# Nanobody replacements against a helical face of YbeY

The nanobody covered a mostly helical surface of endoribonuclease YbeY from Elusimicrobiota. One helix near the target's N-terminus and another at its C-terminus presented a patch of hydrophobic side chains, interspersed with lysines, an arginine and small polar residues.

Target sequence: MKKDNNIINFVNFPKQHVPLLKIAAATVLKSEKIKRYQVNFIMVDDKEIRKLNTKYRKIKRITDVISFLVVPEFFMGDIYISKTRSQEQAKEYSNTWQQELAYLVIHGLLHLCGYTDYDAVNKTKMFTKQDKIFKCLFYRL

Starting nanobody: QLQLVESGGGLVQAGGSMRLSCAASRNIDDYLMGWHRQAPGKQRELVAKILQDSTDYADSVKGRFTISRDNTKNTVYLQMNSLKVEDTAVYYCAALDFYTLKIYWGQGTQVTVSS

Predicted starting complex, target first:
């Protein structure tokens, strides 16, 4: 079979950060055994994120989860990341902006994979996975 | 268990070139592959990593080093050009298993750049 039509796109992101963010996204997808995917990450301003929150009702966090357009083996979706909020969170957690963007990429993808933070058990599973991937990308052990 | 074997290190004059190889005991498609280095008295640092067609480099080596792979040989390469004395280090191949998130390391190969 030919190579699949897998897509990981970053829209309105700082170009110098995109190579690492693509690796972060691909790491999550391979770790979760997602073989086919078409995922767009879109950086948005406060006005746009507010519109998205209003439209989709805030069930989760600041980073919104997008709809699937295809059956699960065509993992297709969009993940919107607030520029302003990501910069604020980077300062809050003493991360570089690139590190915080990588964290949000990982987090948004795990939500698309079905991880939830509705209760303590599911929240722990999700954050444990996020932390392992983040540490592998930046600290290696 | 994944085994990684580095080769190609040695002594080279500043301004020269050298190519390191890392042979893996398994298909490398299932791993995030990378090169790290550790200079005397310093901490191990990332040099380059590759997943499929995506690559990322430390700032100190951008434009001089190129990571690549040959999946038919289960081998990752580090082409090092315009070598500087400060590139002197033991270079380690590393592989991250996507499913277990364990990291496998090679034994390292010495690169010495003389002025």
């Amino acid at each position: 079979m030919k190579k699949d039509n897998n897509i990981i796109n970053f829209v309105n992101f700082p170009k110098q950060h995109v190579p690492l963010l693509k690796i972060a996204a691909a790491t999550v997808l391979k770790s979760e055994k997602i073989k086919r995917y078409q995922v767009n990450f879109i950086m948005v301003d406060d006005k746009e994120i507010r519109k998205l929150n209003t439209k989709y009702r805030k069930i989760k966090r600041i980073t919104d989860v997008i709809s699937f357009l295809v059956v699960p083996e065509f993992f297709m979706g969009d993940i919107y990341i607030s520029k302003t909020r990501s910069q604020e969170q980077a300062k809050e957690y003493s991360n570089t902006w690139q590190q915080e963007l990588a964290y949000l990429v990982i987090h948004g993808l795990l939500h698309l994979c079905g991880y939830t933070d509705y209760d303590a058990v599911n929240k722990t599973k999700m954050f444990t996975k996020q932390d392992k991937i983040f540490k592998c990308l930046f600290y290696r052990l | 268990q994944l085994q990684l074997v580095e080769s190609g290190g040695g002594l080279v004059q500043a301004g020269g070139s050298m190519r390191l190889s890392c042979a893996a005991s398994r298909n490398i498609d299932d791993y995030l592959m990378g090169w790290h280095r550790q200079a005397p008295g310093k901490q191990r640092e990332l040099v380059a990593k590759i997943l499929q067609d995506s690559t990322d480099y430390a700032d100190s080596v951008k434009g001089r080093f190129t990571i690549s792979r040959d999946n038919t040989k289960n081998t990752v390469y580090l082409q090092m050009n315009s070598l500087k004395v400060e590139d002197t280090a033991v270079y380690y191949c590393a592989a991250l298993d996507f499913y277990t998130l364990k990291i496998y390391w090679g034994q390292g190969t010495q690169v010495t750049v003389s002025s």

All structures and outcomes here came from a structural model, so they are plausible predictions that no experiment has checked. Numbering runs sequentially along each chain and follows no antibody scheme.

At the start, the binder's L32 (CDR1) and K49 (CDR2) rested on target I23, while its L51 (CDR2) lay against target A26 and K30. CDR3 spanned both helices, and framework H36 hydrogen-bonded to target R140. Each round was built on and compared with the reference, meaning the best design so far.

## Round 1: Q52S

Q52S left computed binding about the same. This CDR2 glutamine had only grazed target K30 and Y37, and serine still brushed K30, so shortening it sacrificed little. Binder S54 gained contact with target I23, but the starting design remained the reference.

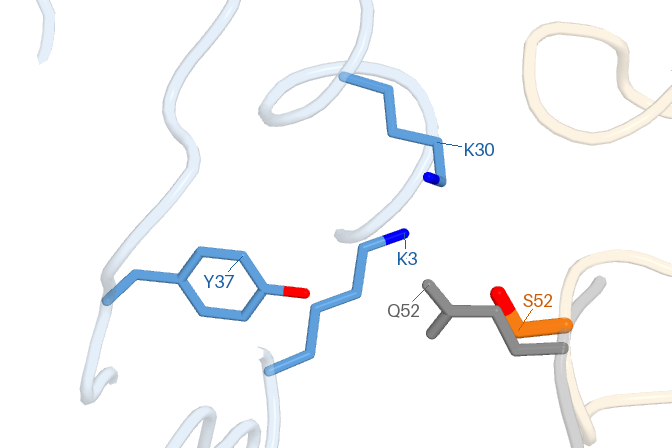
Q52S near target K3, K30 and Y37, with the old side chain in gray, the new one in orange and target residues in blue. Dashes in these pictures mark polar contacts in a single prediction; the text follows the consensus of the predictions, so the two can differ.

## Round 2: L32Y and K49E

With L32Y and K49E together, computed binding went down. Both original residues had leaned on target I23, and K49 had also hydrogen-bonded to the backbone of target L137. The variant could not be placed reliably. A bulkier ring could have crowded the site, and glutamate cannot donate lysine's hydrogen bond, but the two effects were not separated.

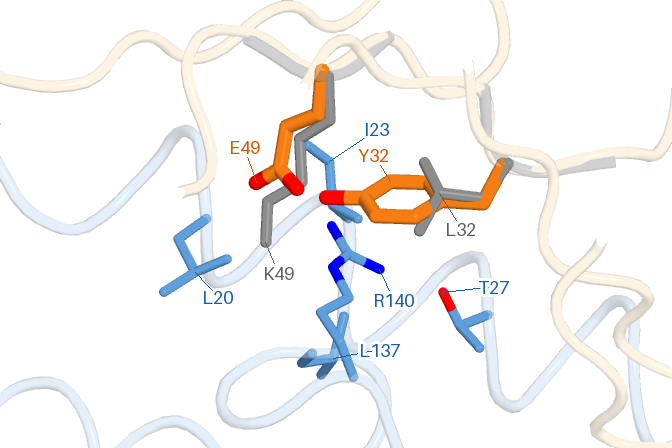
L32Y and K49E laid onto the earlier pose, with target L20, I23, T27, L137 and R140.

## Round 3: F98Y

F98Y was computed to be unfavorable. The CDR3 phenylalanine had sat against target T27, K30 and S31, whereas tyrosine yielded no dependable binding geometry. The added hydroxyl may have had no room at the tip of the rigid ring.

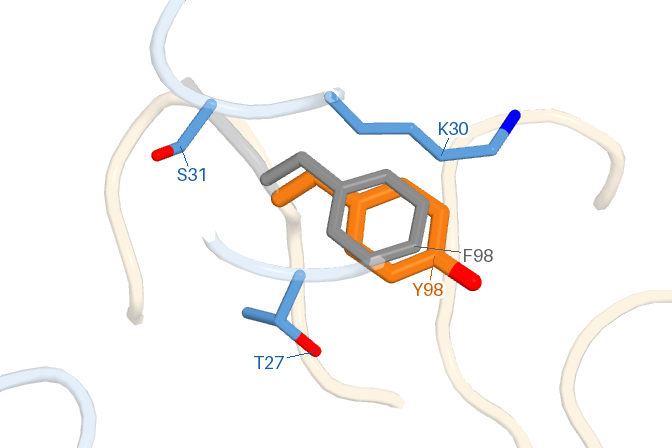
F98Y beside target T27, K30 and S31.

## Round 4: L32D and S54I

The pair L32D and S54I lowered computed binding. Binder L32 had covered target I23, while S54 in CDR2 had only skimmed target K22 and I23. No trustworthy pose emerged. A charge beside a hydrophobic residue was one possible cause, and extra bulk at position 54 was another.

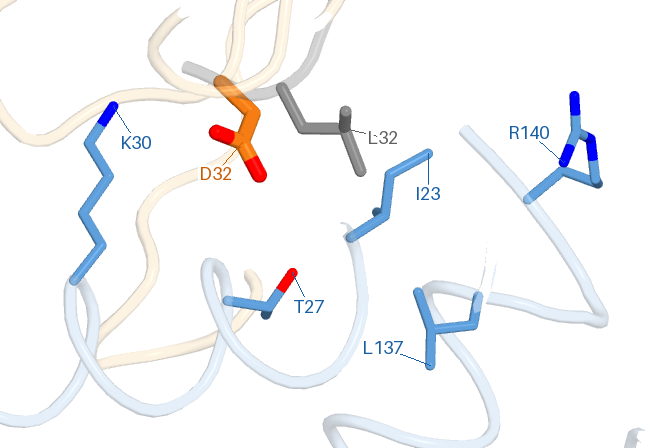
L32D with target I23, T27, K30, L137 and R140.

## Round 5: L51R

Computed binding fell with L51R. The CDR2 leucine had nestled against target A26 and K30, and the arginine variant's placement was uncertain. Bringing a long, positive side chain toward a target lysine was plausibly a poor trade for nonpolar packing.

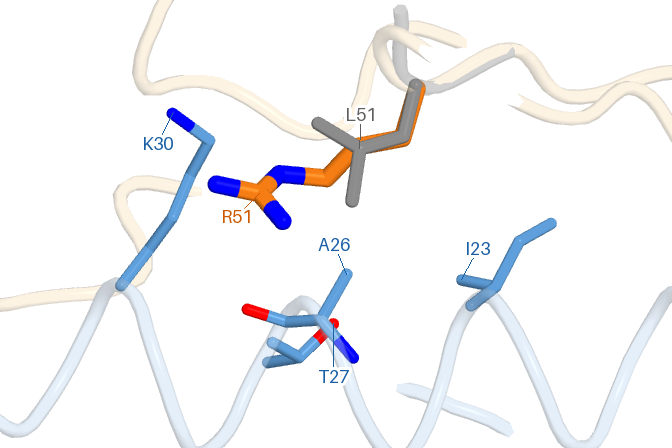
L51R laid onto the earlier pose, near target I23, A26, T27 and K30.

## Round 6: Q52E

Q52E was computed to be favorable and was carried into the new reference. Where glutamine had hardly reached target K30, glutamate lay against it and formed a salt bridge. Elsewhere, binder S54 met target I23 and binder D56 met target L20, while binder I103 left target R140.

Glutamate is nearly the same size as glutamine, and neutral serine had made no difference here, so the negative charge was the likely source of the gain.

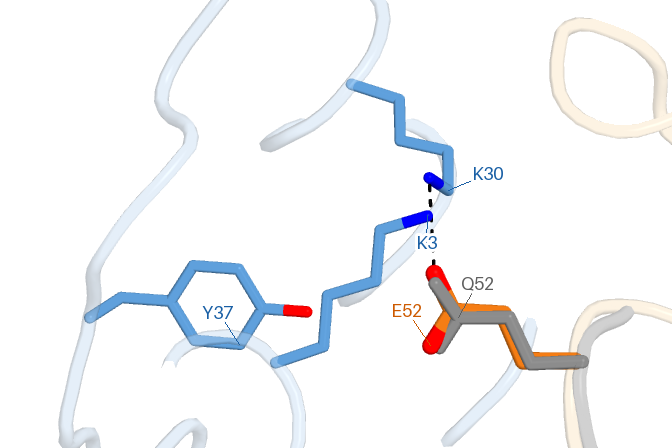
Q52E with target K3, K30 and Y37.

## Round 7: E52D and F98Q

E52D and F98Q together sent computed binding sharply up, and both entered the reference. In CDR3, Q98 kept the packing against target T27 and K30, added a hydrogen bond to T27, and made a backbone-to-backbone hydrogen bond with target S31. The shorter D52 only grazed K30.

The pose shifted as well. Binder D30 in CDR1 now formed a salt bridge with target K30, and binder L32 gained packing and a backbone hydrogen bond with target Y139. Binder L51 came away from target A26 and K30, and binder D56 from target L20. Glutamine's flexible amide appeared well suited to this polar stretch of helix, but neither replacement was tested alone, so the gain belonged to the pair.

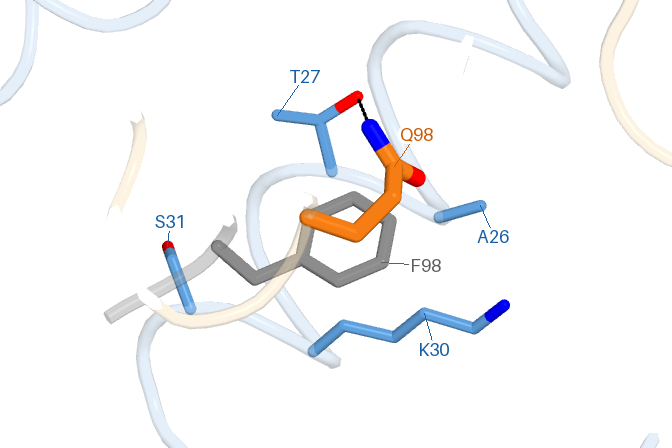
F98Q against target A26, T27, K30 and S31.

## Round 8: Y99L

Y99L was computed to be roughly neutral and was not kept. The CDR3 tyrosine had rested on target K30, and leucine rested on target K33 instead. Binder K49 picked up target I23, and binder L51 regained target A26 and K30. An aromatic ring seemed dispensable at this position.

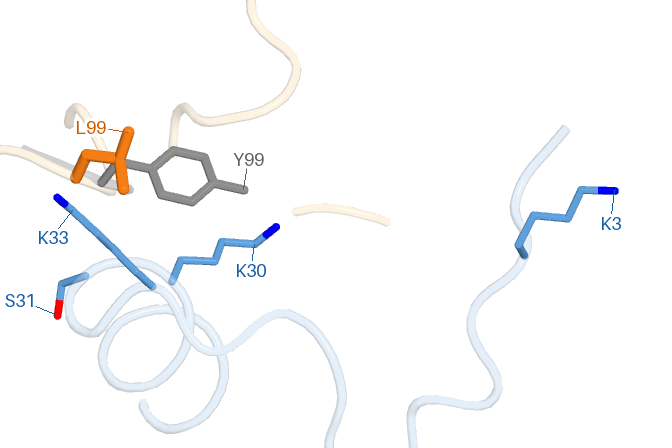
Y99L among target K3, K30, S31 and K33.

## Round 9: S54M

Computed binding dropped steeply with S54M. The small CDR2 serine had fitted against target I23, whereas methionine reached target K22 in a shifted pose. Binder L32 and G34 lost their backbone hydrogen bonds to target Y139, and L32 moved its packing from Y139 to target L141. The long side chain probably could not be accommodated without displacing the binder.

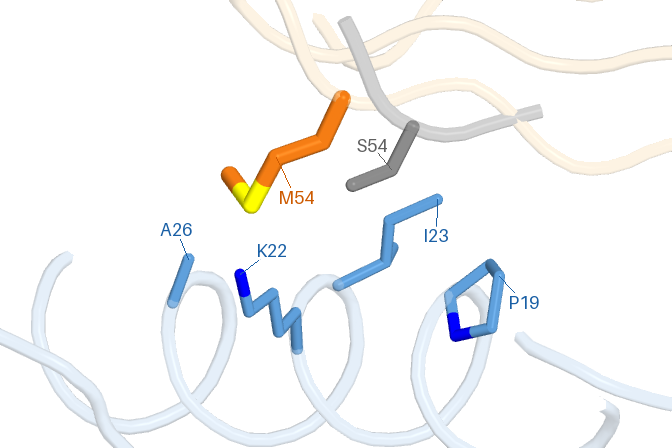
S54M with target P19, K22, I23 and A26.

## Round 10: Q98L

Q98L was computed to be strongly unfavorable. Leucine still touched target T27 and K30, but the hydrogen bonds to T27 and S31 disappeared, as did contacts with target F138 and Y139. New contacts, including a salt bridge from binder D52 to target K30, did not compensate. This suggested that glutamine's hydrogen bonding mattered beyond the space it filled.

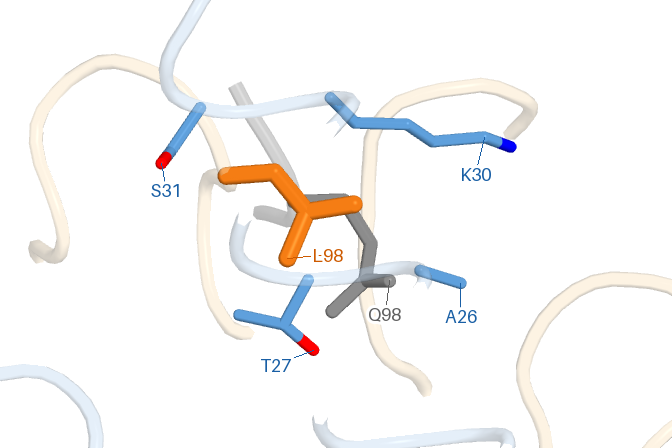
Q98L beside target A26, T27, K30 and S31.

## Round 11: S54V and Y99L

Combining S54V with Y99L drove computed binding far down. The binder adopted a different pose, in which position 54 left target I23 for I133 and C136 on the other helix. Position 99 lost target K30 and found no stable partner. Since Y99L alone had been neutral, suspicion fell on the branched valine, although an effect of the combination remained possible.

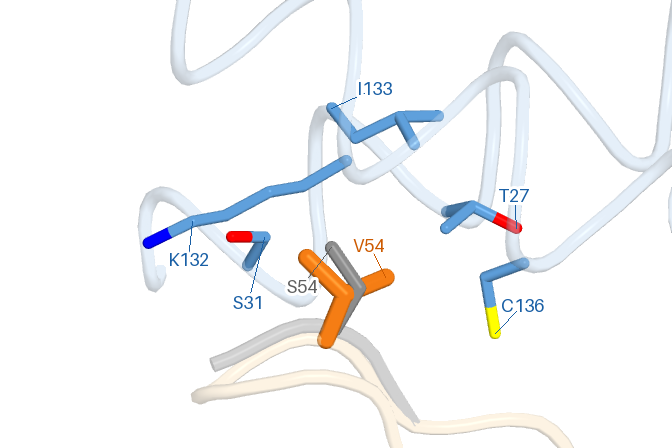
S54V with the old binder laid onto the new pose, near target T27, S31, K132, I133 and C136.

## Round 12: A94I

A94I was computed to be highly unfavorable. Alanine, at the base of CDR3, had touched target Y139, and the isoleucine variant had no reliable pose. A site that suited a methyl group may have been too tight for a branched side chain.

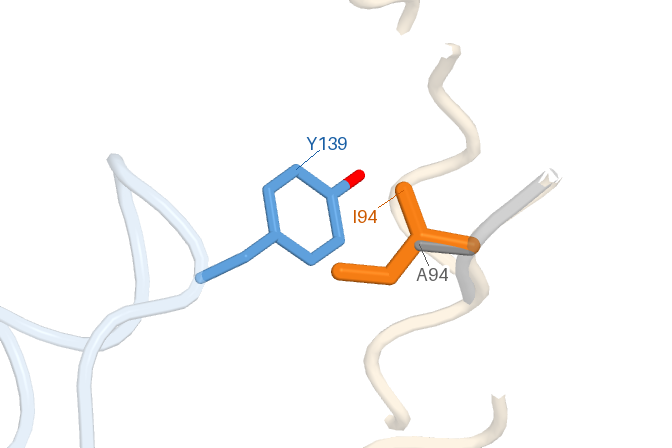
A94I laid onto the earlier pose, next to target Y139.

## Round 13: G34L

G34L caused a large fall in computed binding. This CDR1 glycine had made a backbone hydrogen bond to target Y139. With leucine, the complex could not be modelled with confidence. Adding a side chain could have blocked that close approach or disturbed the nanobody's own packing.

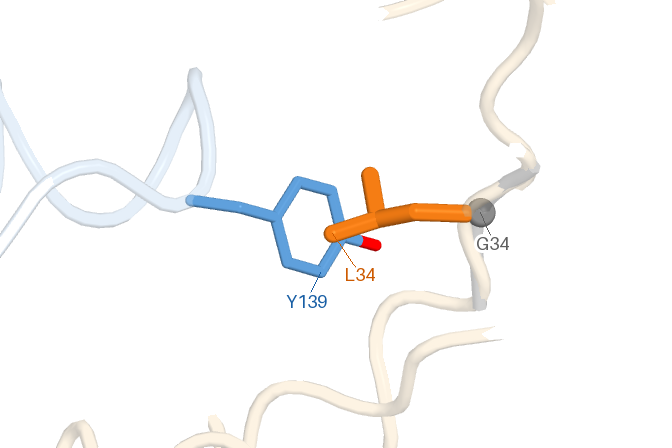
G34L laid onto the earlier pose, alongside target Y139.

## Round 14: L51D

With L51D, computed binding went down markedly. In the reference, the CDR2 leucine lay on target I23, while aspartate gave no convincing pose. Burying a carboxylate against isoleucine would be costly. Together with L51R, this pointed to a preference for a nonpolar residue over either charge.

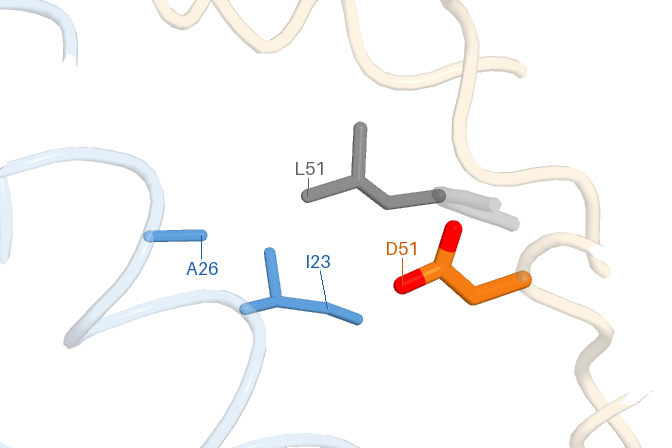
L51D near target I23 and A26.

## Round 15: D56V

Computed binding went up with D56V, which joined the reference. The CDR2 aspartate had made only glancing contact with target L20 and the target's own Q98. Valine settled onto target P19 and L20, plausibly a better chemical match for those two nonpolar residues.

At the target's C-terminus, binder L32 and H36 gained packing against L141, and binder K49 hydrogen-bonded to its backbone. Binder L32 and G34 gave up their contacts with target Y139, so those were apparently not essential.

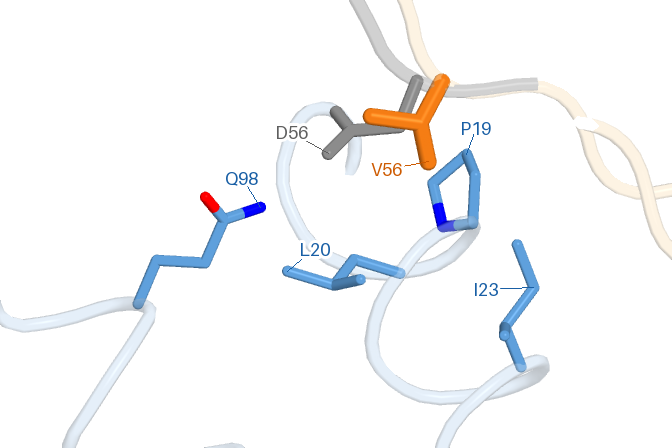
D56V with target P19, L20, I23 and Q98.

## Round 16: L32I

L32I was computed to be very unfavorable. The CDR1 leucine had bridged target I23 and L141, but isoleucine reached only I23. Binder D52 lost the salt bridge to target K30 that it made in the current reference, and binder Q98 lost its packing against target T27.

A new hydrogen bond from binder Q98 to target K30 and contact between binder L101 and target I133 did not offset this. Moving the branch closer to the backbone seemed enough to spoil the fit.

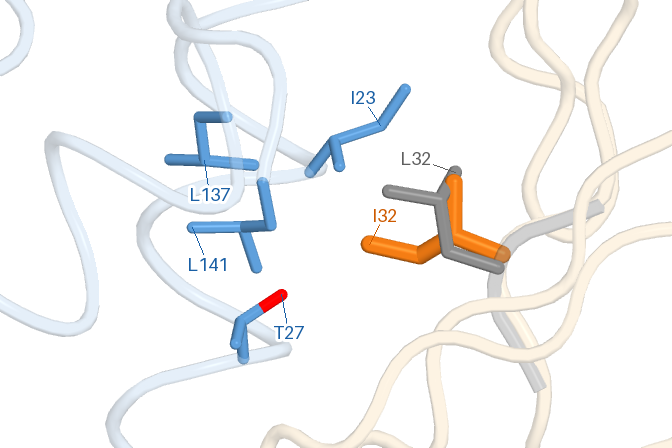
L32I among target I23, T27, L137 and L141.

## Round 17: T55V

T55V made essentially no difference to computed binding, and the reference stood. Both threonine and the similarly shaped valine merely brushed target P19, so this CDR2 position probably lay too far out for its hydroxyl to matter.

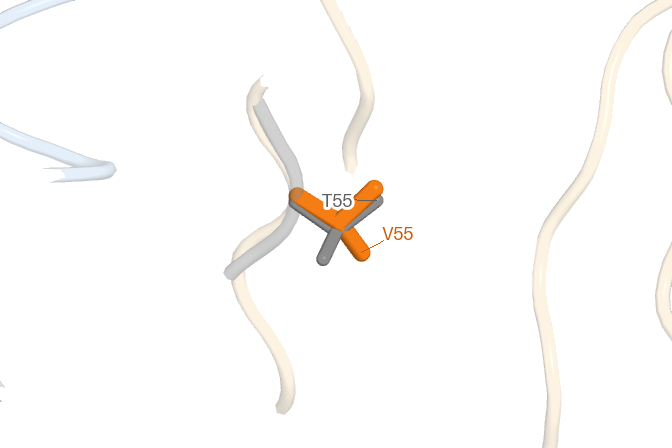
T55V, with no target residue close enough to be drawn.

## Round 18: Q98N

Computed binding declined with Q98N. Asparagine stayed against target T27 and K30 but lacked the hydrogen bonds to T27 and S31. Binder L51 gained target A26 and K30, binder V56 gained target I23, and binder S54 lost target P19. An amide alone was apparently insufficient without glutamine's extra methylene to position it.

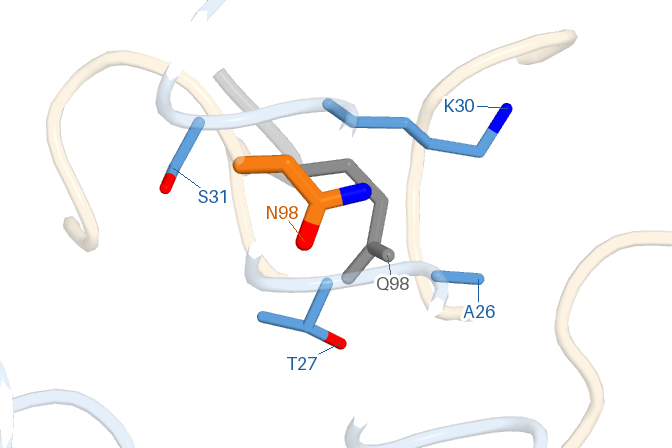
Q98N beside target A26, T27, K30 and S31.

## The design with Q52D, D56V and F98Q

The best design was the reference from round 15. It differed from the start by Q52D, D56V and F98Q, had far better computed binding, and gave a confidently predicted interface.

Final nanobody: QLQLVESGGGLVQAGGSMRLSCAASRNIDDYLMGWHRQAPGKQRELVAKILDDSTVYADSVKGRFTISRDNTKNTVYLQMNSLKVEDTAVYYCAALDQYTLKIYWGQGTQVTVSS

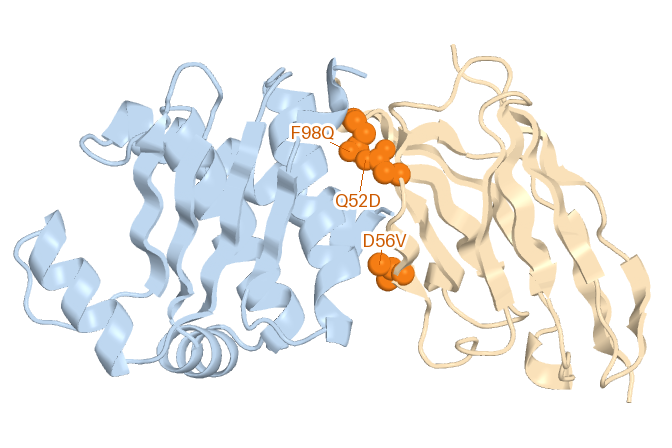
The whole final complex, with the target in pale blue, the binder in pale orange and the side chains that differ from the start as orange spheres.

## What this target wanted from a binder

The predictions favored a closely fitted hydrophobic center: binder L32 across target I23 and L141, binder L51 on target I23, and binder V56 on target P19 and L20. Binder H36, L96, L101 and I103 covered the target's C-terminal region, though they were never varied, and binder K49 donated hydrogen bonds to the backbone there.

Along the polar stretch, the predictions favored glutamine at binder position 98, hydrogen-bonding with target T27 and S31, and acidic residues near target K30, supplied by binder D30 and D52. Binder positions 55 and 99 each tolerated the one alternative tried.

They also favored keeping binder G34, S54 and A94 small. The replacements to avoid were added bulk at those positions, either charge at 51, leucine or asparagine in place of glutamine at 98, and even a change as modest as isoleucine at 32.